# Side-chain substitutions in a nanobody designed against an ArsR family regulator

The target is an ArsR family transcriptional regulator from Nitrososphaerota.

Target sequence: MNEDFDKRQMMDVLVDPNVSVILSELEDGEKDSIYLTKKLQISEDEIKSRLSYVTEHGFVIVRQDGKSTSFSVDRDKLNKIMESDENFASVVDGLTELDQFLN

Starting nanobody, numbered sequentially along the chain: QLQLVESGGGLVQAGGSMRLSCAASRNVRHMLMGWHRQAPGKQRELVAKILLGYTGYADSVKGRFTISRDNTKNTVYLQMNSLKVEDTAVYYCAALDEGENAGYWGQGTQVTVSS

The two are predicted to dock like this:
């Protein structure tokens, strides 16, 4: 288990829709790549690429069983990172100002 | 665009319970959602946040407050138990939509805890 990571960067990755959409499919348990690729209409390689950072740090677990690949989430580890990131309001405020400027 | 509408606030006695709701105008399942509060003369502070089914809390509310969401109703809840006078504040719902590079606040709901 690798605990040496930038918590700000991890939160940025976790809120990225490319990552969080996959994580939402894993909320209720392990899913294989056939299910995920069909459901999300992206390749297994793309799933692995999007999940590379969270897998490297043990938030996502990739299991290989013969030719079958499956993905799961370490729920306790994800809950722990949610307790350590307190920058939420300042990011929302910053994006709200930017959105008003651009629109 | 996303609209957030808070409800459930009001007057409650210390030691009581209250549940706040934040109804979103569309699917927010993949967004970072949360509750903040602002007491008179103080800065807005984080109360709780939720991403998917994962949660985090401010130290001042741990063990007393619970954030949850119901994806079928696009609604986030804040269950507040063992309320204290210092919990008196306007409570705001917030959402972060990284896919649209946008952040959203609700208009707030007043919670008043009387002794």
């Amino acid at each position: 288990m690798n605990e040496d990571f930038d918590k700000r960067q991890m939160m940025d990755v976790l809120v990225d829709p490319n990552v969080s959409v996959i994580l939402s499919e894993l909320e209720d348990g392990e899913k294989d790549s056939i299910y995920l690729t069909k459901k999300l209409q992206i390749s297994e390689d793309e799933i692995k690429s999007r999940l590379s950072y969270v897998t490297e740090h043990g938030f996502v677990i990739v299991r290989q069983d013969g030719k079958s690949t499956s993905f799961s989430v370490d729920r306790d580890k994800l809950n722990k990172i949610m307790e350590s990131d307190e920058n939420f309001a300042s990011v929302v405020d910053g994006l709200t100002e930017l959105d008003q400027f651009l629109n | 665009q996303l609209q957030l509408v808070e409800s459930g606030g009001g007057l409650v006695q210390a030691g009581g319970s209250m549940r706040l709701s934040c109804a979103a105008s569309r699917n927010v399942r993949h967004m970072l959602m949360g509750w903040h509060r602002q007491a008179p003369g103080k800065q807005r502070e984080l109360v709780a946040k939720i991403l998917l089914g994962y949660t985090g809390y401010a130290d001042s509310v741990k063990g007393r407050f619970t954030i949850s969401r119901d994806n079928t109703k696009n609604t986030v809840y804040l269950q507040m138990n063992s309320l204290k006078v210092e919990d008196t504040a306007v409570y705001y719902c917030a959402a972060l939509d990284e896919g649209e590079n946008a952040g959203y606040w609700g208009q707030g709901t007043q919670v008043t805890v009387s002794s």

All structures and outcomes described here are computational predictions, and none has been confirmed by experiment.

## 1. Gly53Arg

The Gly53Arg mutant, altered in CDR2, is expected to be a stronger binder than the starting nanobody. Glycine only grazes target Glu27 and Arg75, whereas arginine lies against Glu27 and forms backbone-mediated hydrogen bonds with it. Binder Leu32 also gains contact with target Met82. These additions appear to outweigh the cost of bringing a positive charge near target Arg75, and the mutant becomes the working design.

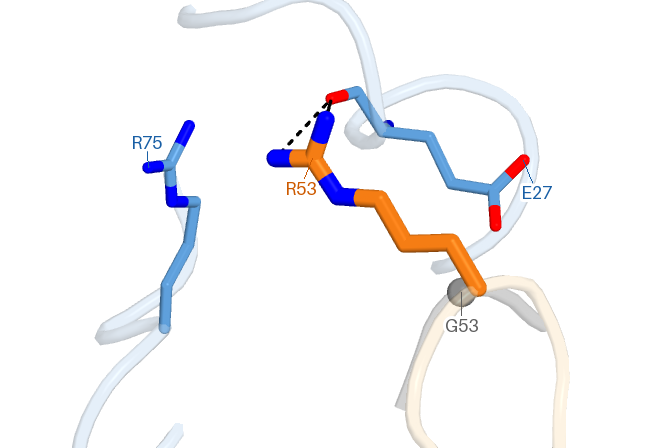
Gly53Arg is shown with the old residue in gray, the new side chain in orange, and target Glu27 and Arg75 in blue. In every panel, a dashed line is a polar contact in that particular model; the description keeps to bonds found in a majority of the models.

## 2. Ile50Val

Ile50Val, also in CDR2, leaves predicted affinity essentially unchanged and is not retained. Both side chains make only marginal contact with target Met82, so removing a carbon probably sacrifices little. A salt bridge appears between binder Arg53 and target Asp28 without evident benefit.

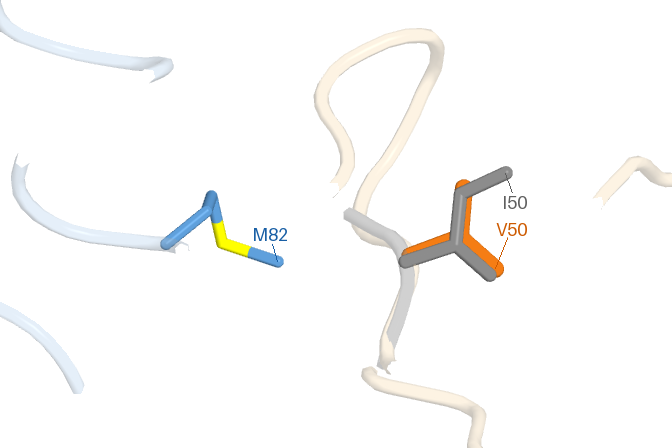
Ile50Val is shown beside target Met82.

## 3. Gly103Ala

With Gly103Ala in CDR3, the nanobody ranks about level with the working design, which stays as it is. The glycine backbone hydrogen-bonds to target Thr96, while alanine merely brushes target Leu95 in a shifted pose. Binder Arg53 gains a salt bridge to target Glu27, but binder Leu32 loses target Met11 and Met82. The gains and losses may roughly cancel.

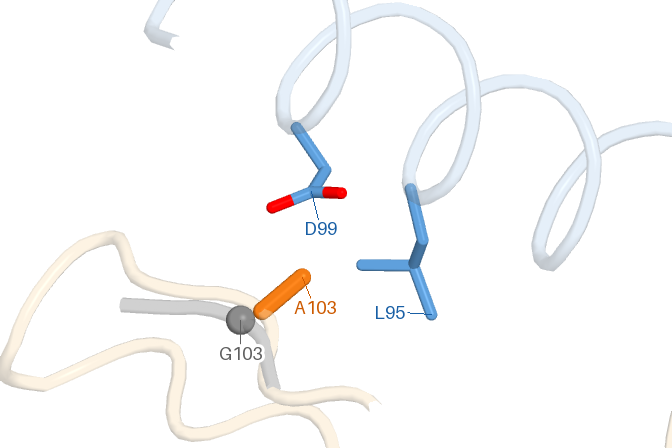
Gly103Ala appears near target Leu95 and Asp99, with the earlier binder superposed on the new pose.

## 4. Tyr54Gln

Predicted affinity is lower for the CDR2 substitution Tyr54Gln. Tyrosine rests against Arg75 and Leu78 on a target helix, and glutamine keeps only Leu78. Binder Leu32 also loses hydrophobic contacts, although salt bridges form elsewhere. A flexible amide seems a poor replacement for a broad ring on this surface, and tyrosine is kept.

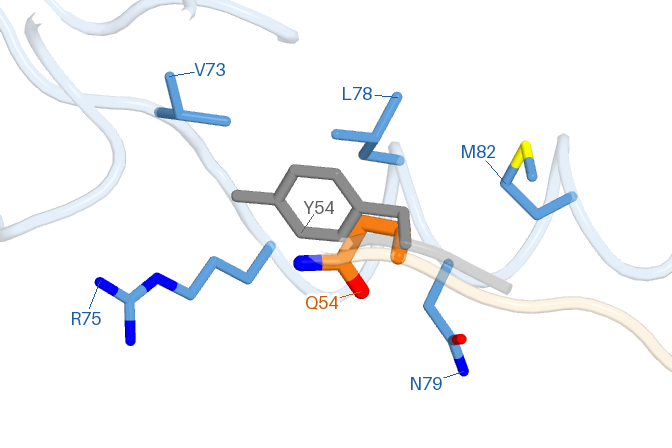
Tyr54Gln is drawn with target Val73, Arg75, Leu78, Asn79 and Met82.

## 5. Gly103Ile

Gly103Ile ranks better than the working design. The backbone hydrogen bond to target Thr96 gives way to side-chain packing against target Leu95, a hydrophobic contact that alanine scarcely made. Binder Arg53 also gains salt bridges to target Glu27 and Asp28, while binder Trp105 loses its hydrogen bond to target Asp93, so the benefit need not be wholly local. Ile103 is carried forward alongside Arg53.

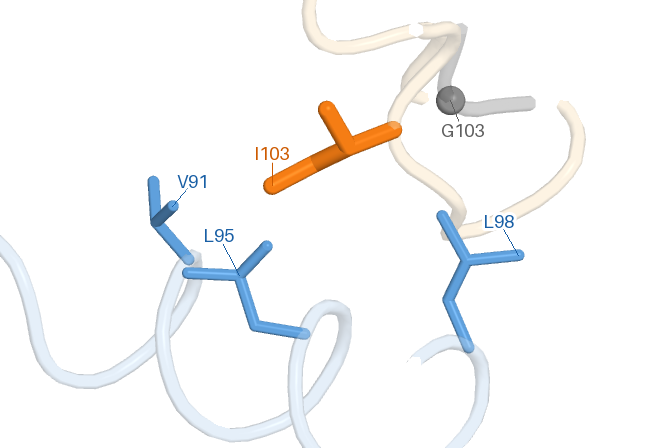
Gly103Ile appears with target Val91, Leu95 and Leu98, with the earlier binder overlaid on the new pose.

## 6. Tyr54Phe

The Tyr54Phe mutant is expected to be a weaker binder and is set aside. Phenylalanine preserves tyrosine's contacts with target Arg75, Leu78 and Met82 and adds Asn79, so the contacts do not explain the decline. The hydroxyl may suit this partly polar surface, although no specific hydrogen bond is evident.

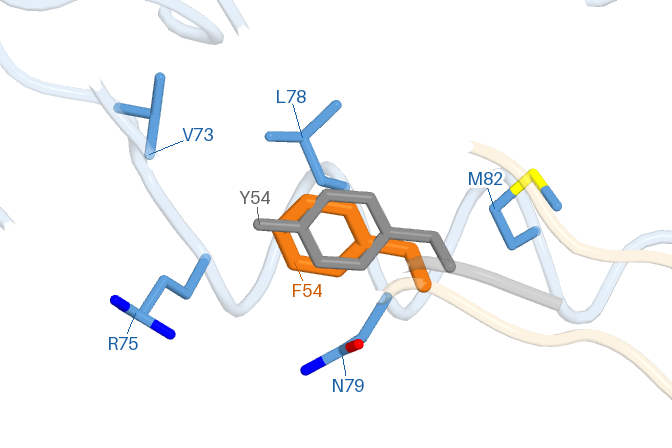
Tyr54Phe is shown among target Arg75, Leu78, Asn79 and Met82.

## 7. Leu51Ile

Leu51Ile, in CDR2, ranks far worse, and leucine stays. Leucine contacts target Leu14 and Met82; isoleucine touches both and also Val15, leaving no lost contact to account for so large an effect. One possibility is that branching next to the backbone fits poorly here, even though size and hydrophobicity are conserved.

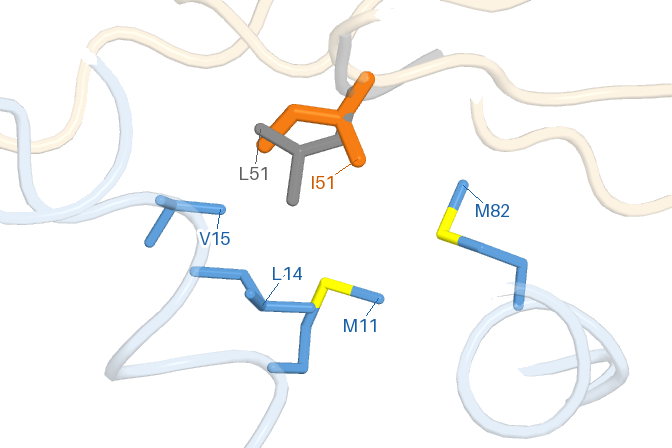
Leu51Ile is drawn against target Met11, Leu14, Val15 and Met82.

## 8. Ile103Phe

Predicted affinity is much lower with Ile103Phe. The ring maintains contact with target Leu95 and reaches Asp99, but the pose changes, bringing binder Asp59 close to the similarly charged target Asp85. Taken with the alanine result, this suggests that position 103 favors a side chain long enough to reach the helix but less bulky than an aromatic ring. Isoleucine is retained.

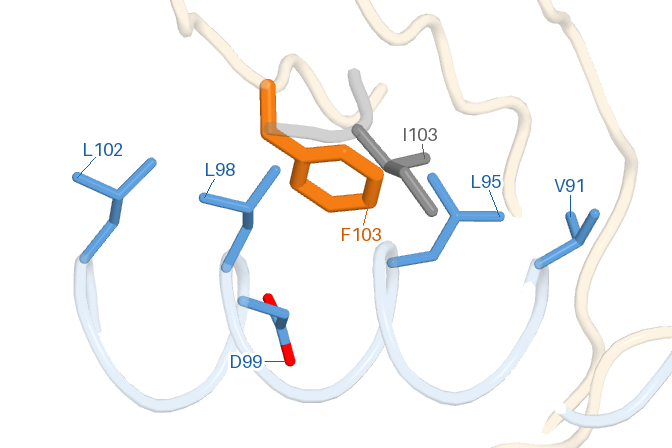
Ile103Phe is shown with target Val91, Leu95, Leu98, Asp99 and Leu102.

## 9. Leu32Asn

The CDR1 mutant Leu32Asn is expected to be a much weaker binder and is discarded. In the working design, leucine sits among target Val15, Met82 and Phe88. With asparagine, the complex cannot be modelled reliably, so no new contacts can be assigned. A polar amide would plausibly be costly to bury in this hydrophobic patch.

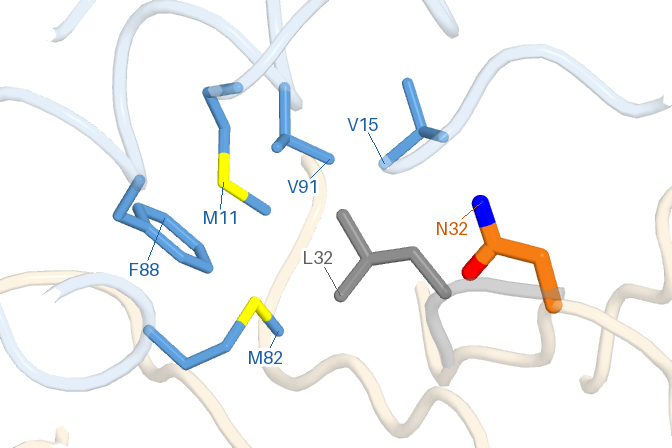
Leu32Asn is displayed with target Met11, Val15, Met82, Phe88 and Val91.

## 10. Leu32Trp

Leu32Trp ranks far below the working design. Leucine's fit against target Val15, Met82 and Phe88 is again replaced by an uncertain binding arrangement. Tryptophan is largely nonpolar but probably too big, which implies that both size and polarity matter here. Leucine remains in place.

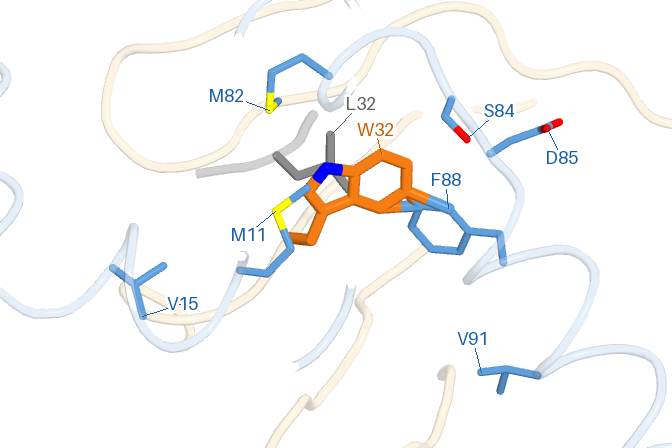
Leu32Trp is drawn with target residues including Val15, Met82, Asp85 and Phe88.

## 11. Gly56Ser

Gly56Ser, in CDR2, lowers predicted affinity and is not adopted. Glycine makes only glancing contact with target Met82, whereas serine hydrogen-bonds to that residue's backbone. Meanwhile, binder Arg53 loses its salt bridge to target Glu27. The new bond may be too little compensation for disturbing the loop.

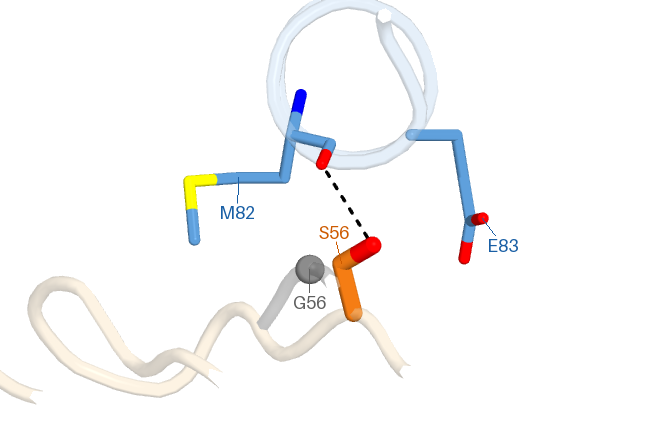
Gly56Ser is shown next to target Met82 and Glu83.

## 12. Tyr54Asn

A weaker binder is expected from Tyr54Asn. Asparagine keeps target Leu78 and Met82 but loses Arg75, as glutamine did. The salt bridge from binder Arg53 to target Glu27 also disappears, while one forms from binder Arg29 to target Glu25. The small amide probably covers the helix less well than tyrosine, which is kept.

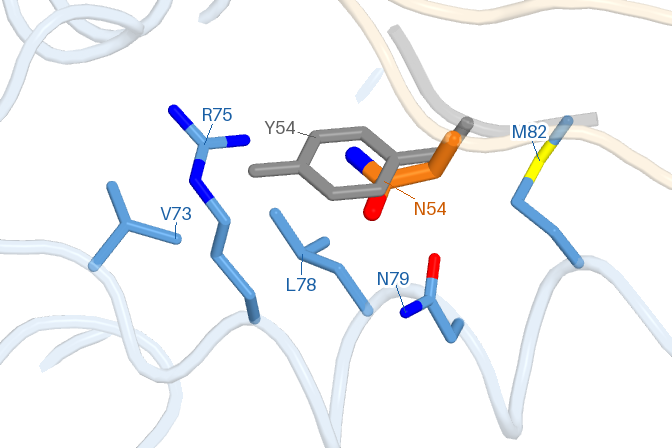
Tyr54Asn appears alongside target Arg75, Leu78, Asn79 and Met82.

## 13. Tyr54Arg

The Tyr54Arg mutant ranks far worse and is rejected. Tyrosine lies across target Arg75, Leu78 and Met82, but the mutant has no dependable placement on the target. Repulsion from target Arg75, added to the loss of the phenolic ring, is a plausible cause that the uncertain structure cannot establish.

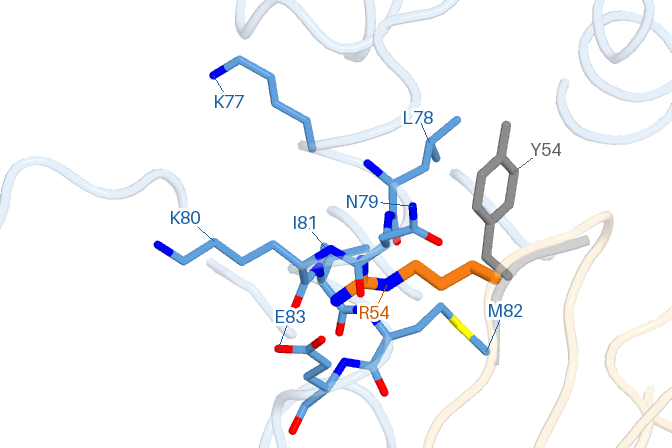
Tyr54Arg is superposed on the earlier design's pose, beside target residues Lys77 through Glu83.

## 14. Glu98Lys

Predicted affinity is higher after the CDR3 charge reversal Glu98Lys. Glutamate touches target Val15 and Asp16, placing negative charges close together. Lysine preserves that packing and adds a salt bridge to target Asp12 and a hydrogen bond to its backbone. Exchanging repulsion for attraction probably explains the gain, and Lys98 joins the working design.

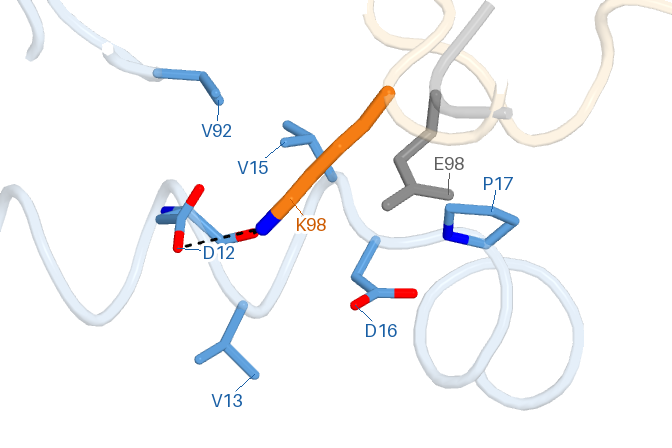
Glu98Lys is shown with target residues including Asp12, Val15, Asp16 and Pro17.

## 15. Lys98Asn

Lys98Asn ranks worse, so lysine stays. Asparagine still hydrogen-bonds to target Asp12 and touches Val15, but the salt bridge and the contact with target Asp16 are gone. Binder Leu96 also loses target Val91. The comparison suggests that this acidic patch rewards positive charge beyond hydrogen bonding alone.

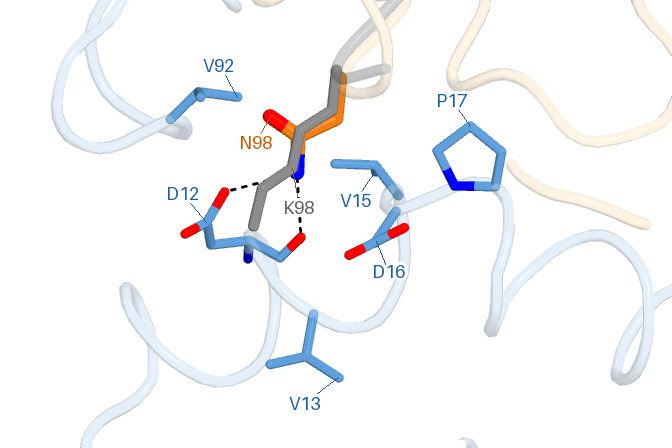
Lys98Asn is drawn near target Asp12, Val15, Asp16 and Pro17.

## 16. Gly56Arg

Gly56Arg is expected to give a much weaker binder and is not carried forward. Where glycine hardly meets the target, arginine lies against target Met82 and Glu83, hydrogen-bonds to the Glu83 backbone and pairs with Asp85. However, binder Leu51 loses target Leu14. Since serine also added a bond yet ranked worse, the loop may depend on glycine's small size or backbone freedom.

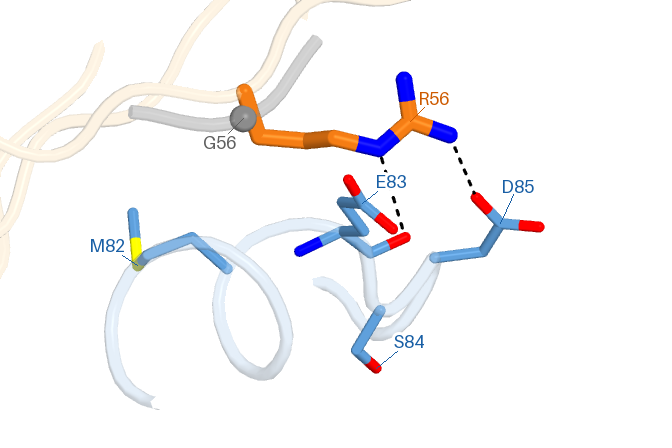
Gly56Arg is shown beside target Met82, Glu83, Ser84 and Asp85.

## 17. Leu51Phe

Leu51Phe raises predicted affinity and enters the working design. Leucine reaches target Leu14 and Met82, while phenylalanine additionally engages Met11, Val15, Ser20 and Leu23. The binder shifts, and its Leu96 loses contact with target Val15. The ring appears to fill a mostly hydrophobic space between helices while remaining, like leucine and unlike isoleucine, unbranched at the beta carbon.

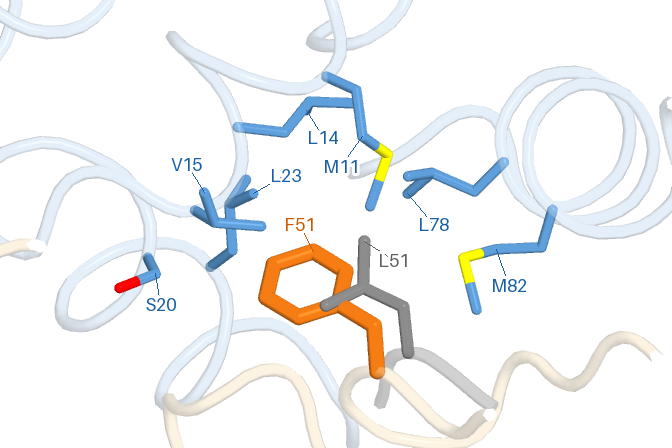
Leu51Phe is drawn among target Met11, Leu14, Val15, Ser20, Leu23, Leu78 and Met82.

## The resulting design and the target's preferences

The best design overall is Leu51Phe/Gly53Arg/Glu98Lys/Gly103Ile, which ranks far better than the starting nanobody and has a confidently predicted interface.

Final sequence: QLQLVESGGGLVQAGGSMRLSCAASRNVRHMLMGWHRQAPGKQRELVAKIFLRYTGYADSVKGRFTISRDNTKNTVYLQMNSLKVEDTAVYYCAALDKGENAIYWGQGTQVTVSS

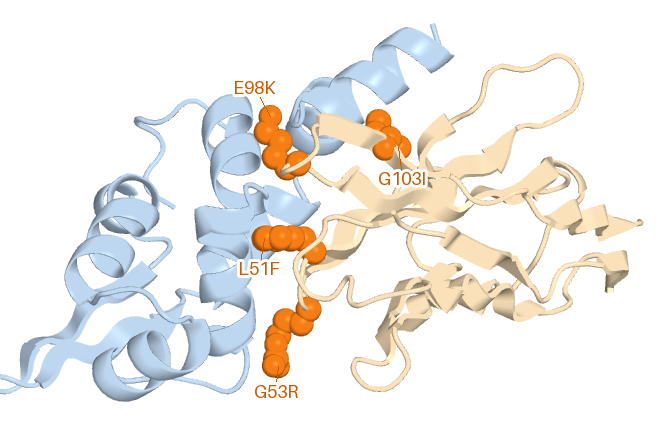
The final complex is shown with the target in pale blue, the binder in pale orange, and side chains that differ from the start as orange spheres.

The predictions favor a binder that fits hydrophobic side chains against the target's helices and offers positive charge to nearby acidic residues. In the hydrophobic region, binder position 51 does best with phenylalanine, spanning target Met11, Leu14, Val15, Leu23 and Met82. Position 32 favors leucine beside target Val15, and position 54 favors tyrosine, with both ring and hydroxyl, along the target helix from Arg75 to Met82. Position 103 prefers isoleucine, which meets target Leu95 when introduced and Leu98 in the final pose. The favored charges are arginine at binder position 53, facing target Glu27 and Asp28, and lysine at 98, facing target Asp12 and Asp16.

The predictions disfavor isoleucine at binder position 51, a small polar or very large residue at 32, an aromatic ring at 103, and an acidic or neutral residue in place of lysine at 98. They also disfavor every tested replacement of binder Tyr54 and Gly56, most sharply arginine, so positive charge helps only at particular sites. Additional contacts are likewise no guarantee of higher predicted affinity, which appears to depend on whether the side chain's shape suits both the target surface and the loop that carries it.